How can a small protein cover a spread of greasy side chains while also satisfying the charged groups and backbone atoms around them? That is the problem posed by this site on a DUF4238 domain-containing protein from Rhodococcus erythropolis. The structures and binding effects described here all come from computation rather than measurement.

The target: MILKKFHSSTTAGHFVSTTCVRPLLDRCIQVKDVRNVVADSLYQREWALFRTASPVITCDDPVIFVSGPPLTRKYSVGALMSAVVLYPVNPYCVLVMLRPGLRHRGPYRLDKSETHSINTELVGAAAKTTFERPGDGIAAHIAVPPRPPQIELDDETVKRLDTEAALQLLLRAVSPRSRWADVETAPAWPVPRWYSG

The starting binder, an 89-residue miniprotein: NDGRREEEVTYRQDVEDDNGRPYRITITVRIVKEDDEDDPDLVRVTIEITVIIEDANGRKVDEFEYKFEIEVDGDYVLRVILTILYYLL

The two are predicted to dock like this:
Amino acid sequence: MILKKFHSSTTAGHFVSTTCVRPLLDRCIQVKDVRNVVADSLYQREWALFRTASPVITCDDPVIFVSGPPLTRKYSVGALMSAVVLYPVNPYCVLVMLRPGLRHRGPYRLDKSETHSINTELVGAAAKTTFERPGDGIAAHIAVPPRPPQIELDDETVKRLDTEAALQLLLRAVSPRSRWADVETAPAWPVPRWYSG
Amino acid sequence: NDGRREEEVTYRQDVEDDNGRPYRITITVRIVKEDDEDDPDLVRVTIEITVIIEDANGRKVDEFEYKFEIEVDGDYVLRVILTILYYLL
């Protein structure tokens, strides 16, 4: 287990959005195929452990995809296009998975602003529950904008569509707008400074 | 090959960086489906994803490619594909 026991934060649950594909993942052996493909895409990245400047939390959906230039914090991305993928390992350690072609220069350490931004992303990513060390009180002091509305692709909708129509709907409906798209100033990038390789 | 079907979908999206400079993202998804000769309930699916990001002058500033193959129950093929693409893109 990568996590110490944590208190659940009731504040974090109010900001969690659901994805339209979660009902599909609750079923049968096809869930394994999804996991294997996504995991393979992540294995192609460079993996490094970073020490955090202050405690990080975790949550019930703790894999954070972070965009990067030329994209801004206003756009959501998945495993292929993200500059980094983040996973909280324990309160002082985050796994950082860099997109091929990017590299980190400097110590494997996140500063306080980056650490706070990671906690902000984890509060936003939580479906229902955040976890943190007893007494830390981190999630209770973080509020995030709601995720923009998304079109859900339920079984009935998918059954009525051919492949091209379903793909067009997915690509438009999963628009890369993030919860930060309508705020005046997005939080700092939750990642170490990197340089292209 | 009666069991082989190919489809290609291209989607484009315009985005801006923090300075208001425009970029165009082009996503191409190519799907090849083949029925399994031994089990009519299974479909072999090969998916090829190309993402190109261009600046305002049409110059490529970034590119991502990923290809994978899965074998899934034919009743679930589209749902599995959409779920994978949701997490990849």

The binder meets the target with four strands, their loops and a helix. Each step mutates the working design, the best binder so far.

Does Y23M/F64L/Y66E/L89F make this a weaker binder? No, predicted binding is about unchanged. On the fourth strand, E66 gives up tyrosine's hydrogen bonds to target V37, D40 and S41, while the terminal F89 gains packing against target L80, M81 and L171. M23 and L64 keep their predecessors' partners. Gain and loss may cancel, and the starting design stays.

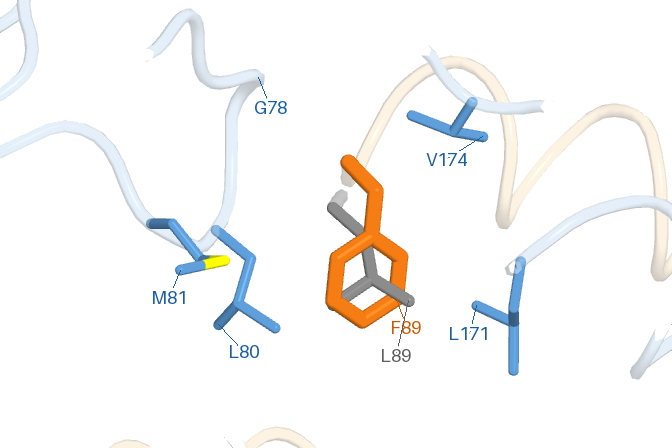
L89F near target L80, M81 and L171, with the old side chain gray, the new one orange and target residues blue. Throughout, dashed lines are the polar contacts of just the one model drawn; only those that persist from model to model count as bonds in the text.

Is binding enhanced by Q13R/D18Q? No, it is predicted to be essentially unaltered. The longer R13, on the first strand, hydrogen-bonds to the backbone of target V174 and S175, but Q18 in the following loop nearly loses touch with target T72. Neither mutation is kept.

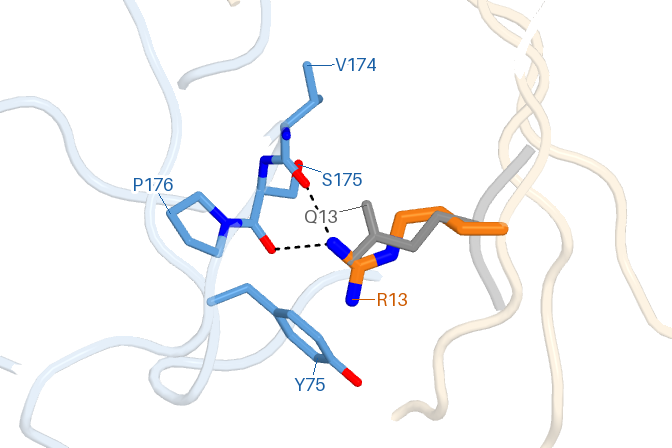
Q13R with target V174 and S175.

Does T10S/D18E/V80I/L85Y make a better or a worse binder? A worse one, by prediction. In the helix, I80 loses valine's packing on target Q30, although Y85 adds target L167. E18 gains a hydrogen bond to target W189, and S10 loses only a faint contact. Extra helix bulk may disturb the fit, but the four mutations cannot be separated, and all are dropped.

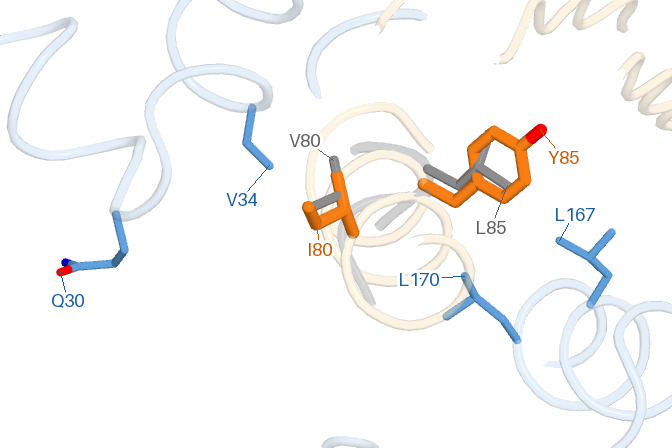
L85Y and V80I with target Q30, V34, L167 and L170.

Is Y23W/Y66R/I70T/V80Y expected to raise or reduce affinity? It is expected to reduce it. R66 trades tyrosine's packing and hydrogen bonds for one bond to target Q44, and Y80 leaves target Q30. W23 still rests on target P70, and T70 bonds to target D33. The new polar contacts apparently fail to repay the lost packing, so the working design stands.

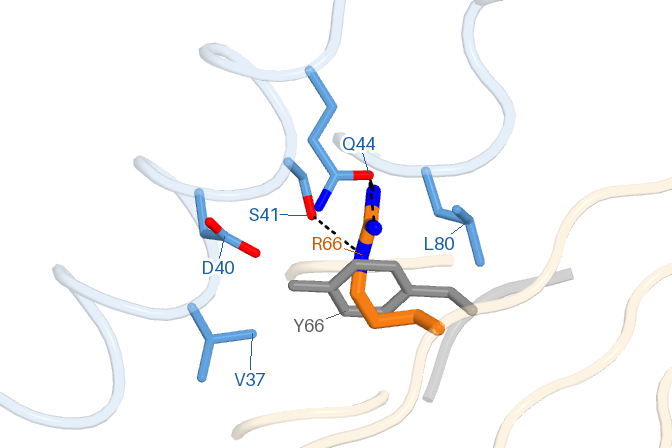
Y66R with target D40, S41, Q44 and L80.

Would I25Q/F68L/D73F/L78A help or hurt the interaction? Neither, the prediction says. Shrinking helix residue L78 gives up target V158, T163 and A166 for L161. Possibly in compensation, F73 packs against target I29 and Q30, and Q25 hydrogen-bonds to target S175. L68 still covers target V37. The set is left behind.

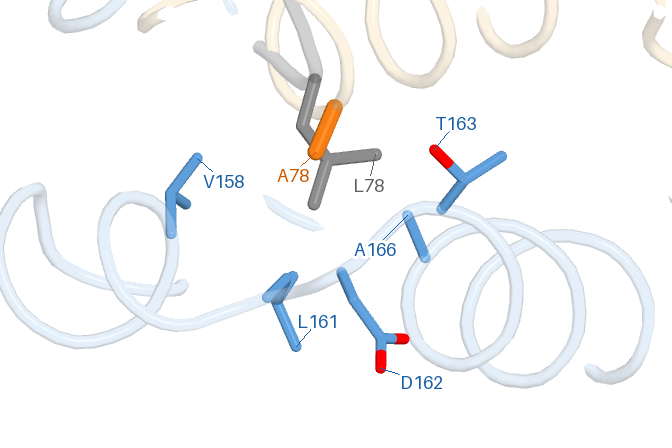
L78A with target V158, L161, T163 and A166.

Should D18Q/D62E/R79M/Y86K count as a downgrade? No, it is a lateral move in predicted binding. Binder positions 62 and 79 lose their salt bridges to target R99 and D155, K86 leaves target T19 and V21, and Q18 loosens from target T72. The flexible, nonpolar M79 settles against target L153, D154 and V158, perhaps offsetting those losses. Nothing is carried forward.

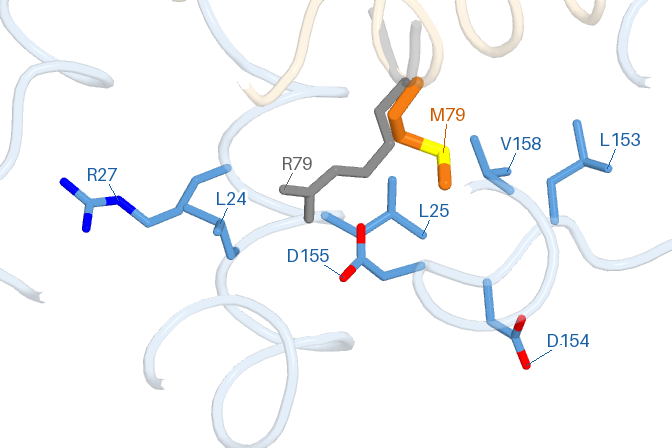
R79M with target L153, D154, D155 and V158.

Does E7Y/D17L/L82I/Y87K weaken binding? Yes, it is predicted to be weaker. K87 keeps its backbone hydrogen bond to target A79 but brings a charge beside the nonpolar target V34 and V38, a plausible cost. Branched I82 exchanges target V158 for L153. Y7 still meets target T163, and L17 remains peripheral. These mutations are discarded.

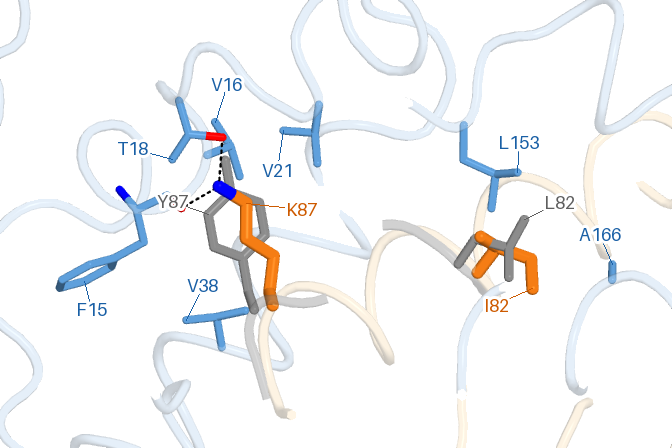
Y87K and L82I with target V21, V38, L153 and A166.

Is binding enhanced by Y11F/Q13R/I25M/R79M? Yes, the prediction improves. On the second strand, M25 packs against target L71 and M81, which isoleucine only grazed. R13 bonds to the backbone of target V174 and S175, M79 swaps a salt bridge for packing on target D154, D155 and V158, and F11 retains target L171 and R172. Binder residues 16 to 18 also gain polar contacts with target K74 and T72.

Longer reach may explain the gain, though Q13R and R79M each appeared earlier in neutral sets, and no single mutation can claim it. All four enter the working design.

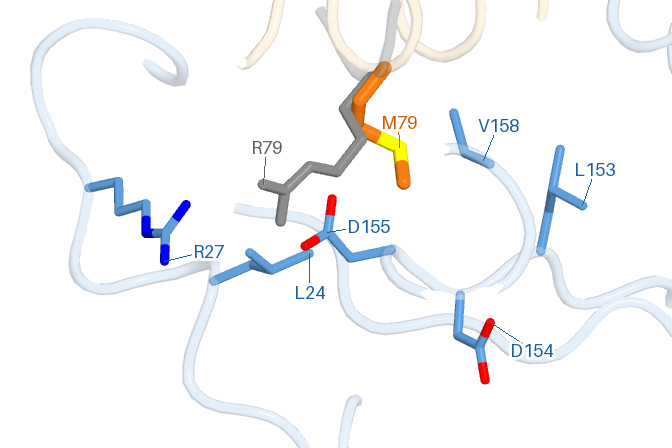
R79M with target D154, D155 and V158.

Does E16M/M25L/L78H/Y87L make a better or a worse binder? A worse one, as modelled. M16 loses the salt bridge to target K74 and the backbone bond to Y75, and neighboring hydrogen bonds go too. L25 no longer reaches target L71, and L87 loses target V34. Polar H78 leaves target V158, T163 and A166 for L161 and D162. Any of these could contribute, and none is kept.

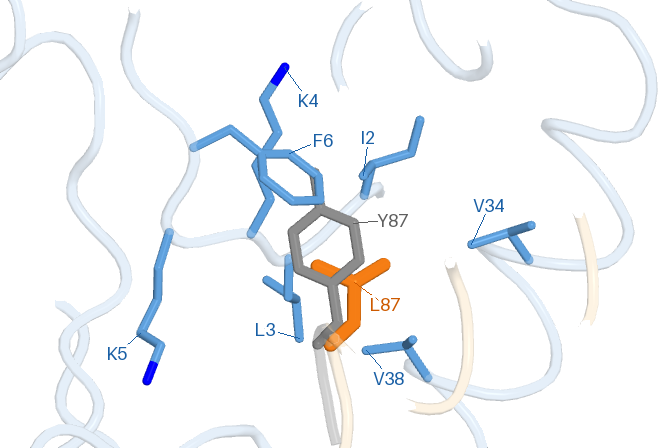
Y87L with target V34 and V38.

Is E7S/E65R expected to raise or reduce affinity? It is expected to do neither. The short S7 only brushes target T163, where glutamate packed, and position 65 hardly meets target L80 with either charge. Both seem marginal to the interface, and the working design is unchanged.

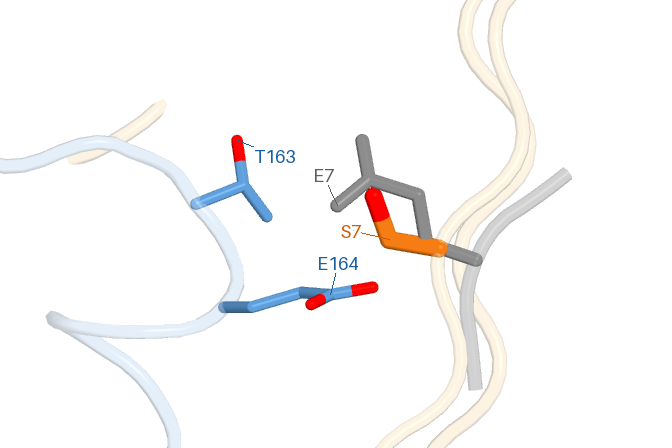
E7S with target T163 and E164.

Would E8K/D18Q help or hurt? Neither, in the model. Binder position 8 has no stable partner before or after its charge reversal. Q18 forfeits aspartate's hydrogen bond and packing with target T72, which suggests that this loop contact is dispensable. The pair is not adopted.

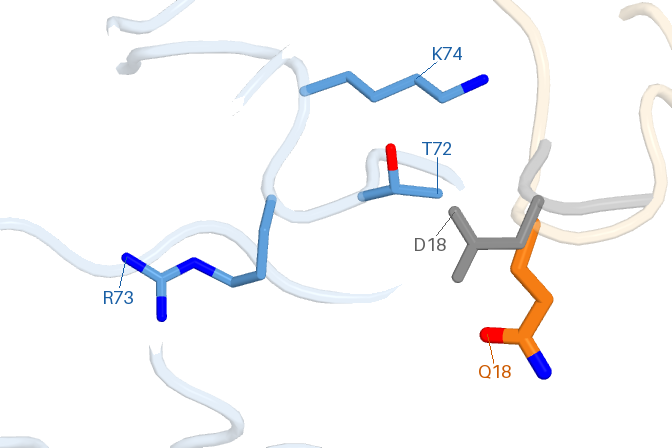
D18Q with target T72, R73 and K74.

Is T10I/Y66N a downgrade? No, predicted binding holds about level. Position 10 only skims target Q168 either way. N66 loses tyrosine's packing and hydrogen bond at target S41 but still touches target L80. Despite its many contacts, the tyrosine appears replaceable, though it stays in the working design.

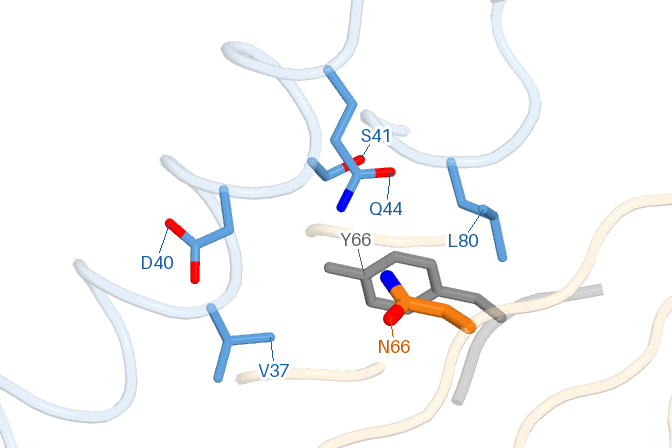
Y66N with target S41 and L80.

Does E7Y/E16V/D62N/Y86F weaken binding? No, the computed result is much the same. V16 and N62 remove the salt bridges to target K74 and R99, though V16 keeps the backbone bond to target Y75. Y7 still packs on target T163, and either ring at 86 only grazes target L170 here. The bridges may be worth little, since water competes for surface charges. The set is not retained.

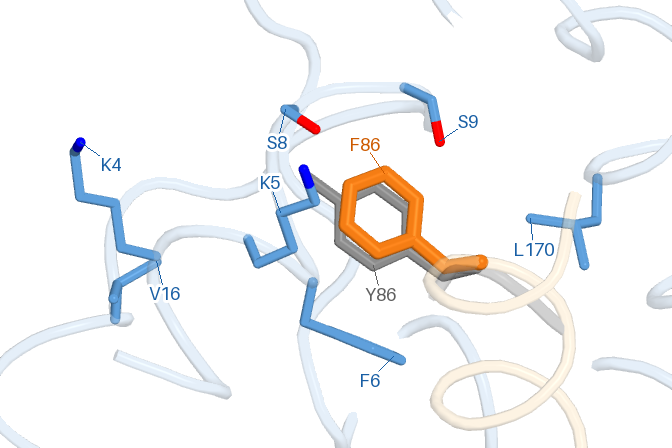
Y86F with target V16 and L170.

Is binding enhanced by E54R/I84A? No, it is essentially unaltered in the prediction. Position 54 makes no lasting contact, while A84 surrenders most of isoleucine's packing on target V34 and V37. The contacts do not explain why that costs so little. The working design keeps both original residues.

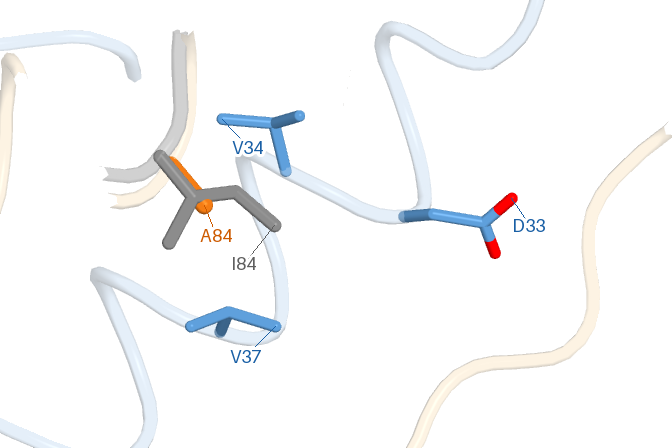
I84A with target V34 and V37.

Does V72Y/T83I make a better or a worse binder? Neither; predicted binding stays comparable. Y72 merely skirts target D33, much as valine did, and helix residue I83 meets the same target V34 as threonine. The larger side chains find no new partner, and neither is kept.

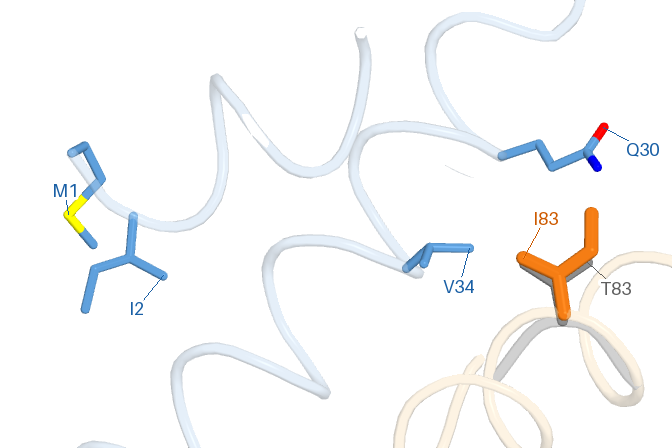
T83I with target Q30 and V34.

Is E7S/I31V expected to raise or reduce affinity? It is expected to raise it. S7 packs on target T163, and V31 on the second strand, like isoleucine, only lightly touches target T163 and L167. Binder V9 gains target L171, while binder I53 loses target L71.

These small shifts do not clearly explain the gain. E7S was neutral alongside E65R, which points toward I31V or the pairing, perhaps because smaller residues let the sheet sit closer. Both join the working design.

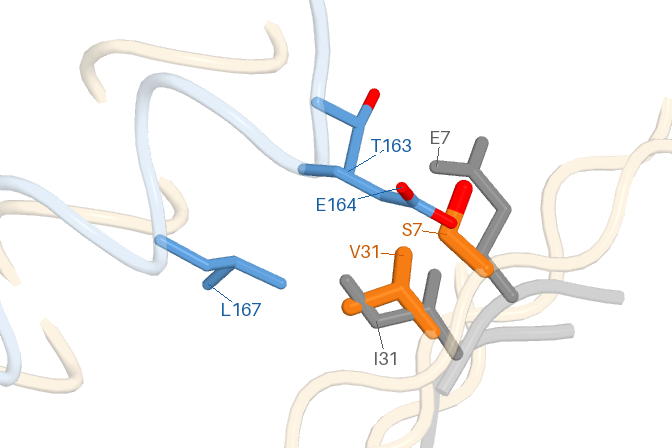
E7S and I31V with target T163, E164 and L167.

Would D18N/D62M/V80F/Y86V help or hurt? The prediction is that it hurts. V86 abandons target V21, R22 and P23, which tyrosine covers in the present working design. N18 and M62 lose a hydrogen bond to target T72 and a salt bridge to target R99. F80 adds contacts with target D33 and V34, yet enlarging this valine again accompanies a decline, possibly through crowding. All four are dropped.

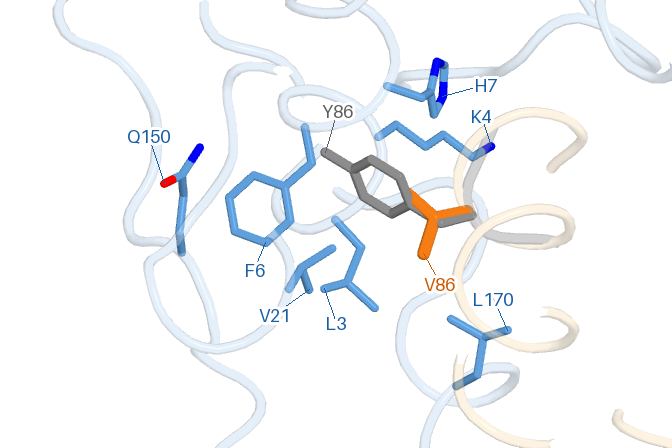
Y86V with target V21 and L170.

Is R13Q/D18E/F64I/Y66Q a downgrade? Yes, a predicted downgrade. Q13 loses the bonds to the backbone of target V174 and S175, I64 loses target M81, Q66 loses target S41, and E18 loses its bond to target T72. Similar losses at 18 and 66 were tolerated before, so suspicion falls on 13, 64 or the accumulated losses. The working design stands.

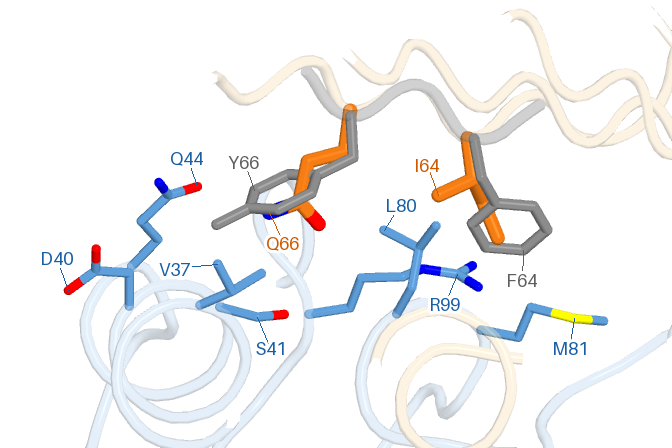
Y66Q and F64I with target S41, L80, M81 and R99.

The best design overall carries E7S/Y11F/Q13R/I25M/I31V/R79M. It is predicted to bind better than the start, and its interface is modelled with confidence.

Its sequence: NDGRRESEVTFRRDVEDDNGRPYRMTITVRVVKEDDEDDPDLVRVTIEITVIIEDANGRKVDEFEYKFEIEVDGDYVLMVILTILYYLL

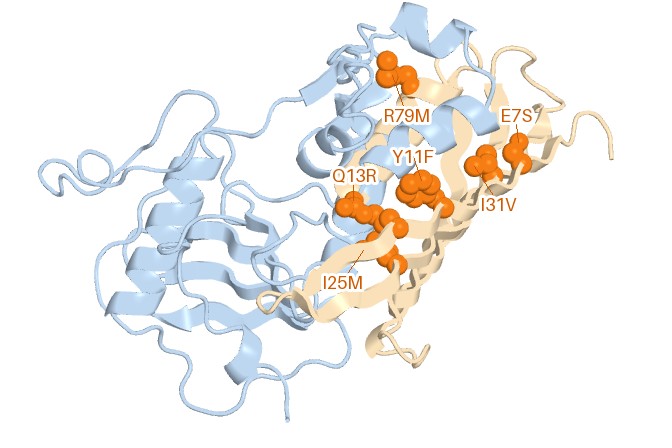
The final complex, with the target pale blue, the binder pale orange and the side chains that differ from the start as orange spheres.

What, then, does this target want? The predictions favor broad nonpolar coverage. Binder L78, M79, L82 and L85 line the target surface around V158, A166, L167 and L170, with binder V9 and F11 beside them at target L171. Binder M25 and F64 cover target L71, L80 and M81, and binder Y87 lies on target V34 and V38. Among polar contacts, the favored design uses a long donor, R13, to reach the backbone of target V174 and S175, and pairs its own backbone at 87 to 89 with target G78 to L80. Small side chains at binder positions 7 and 31 are favored together.

The predictions discourage enlarging binder V80 or replacing binder Y87, since every such set fared worse, although neither change was tested alone. They give little reason to chase surface salt bridges or to add bulk where it finds no partner.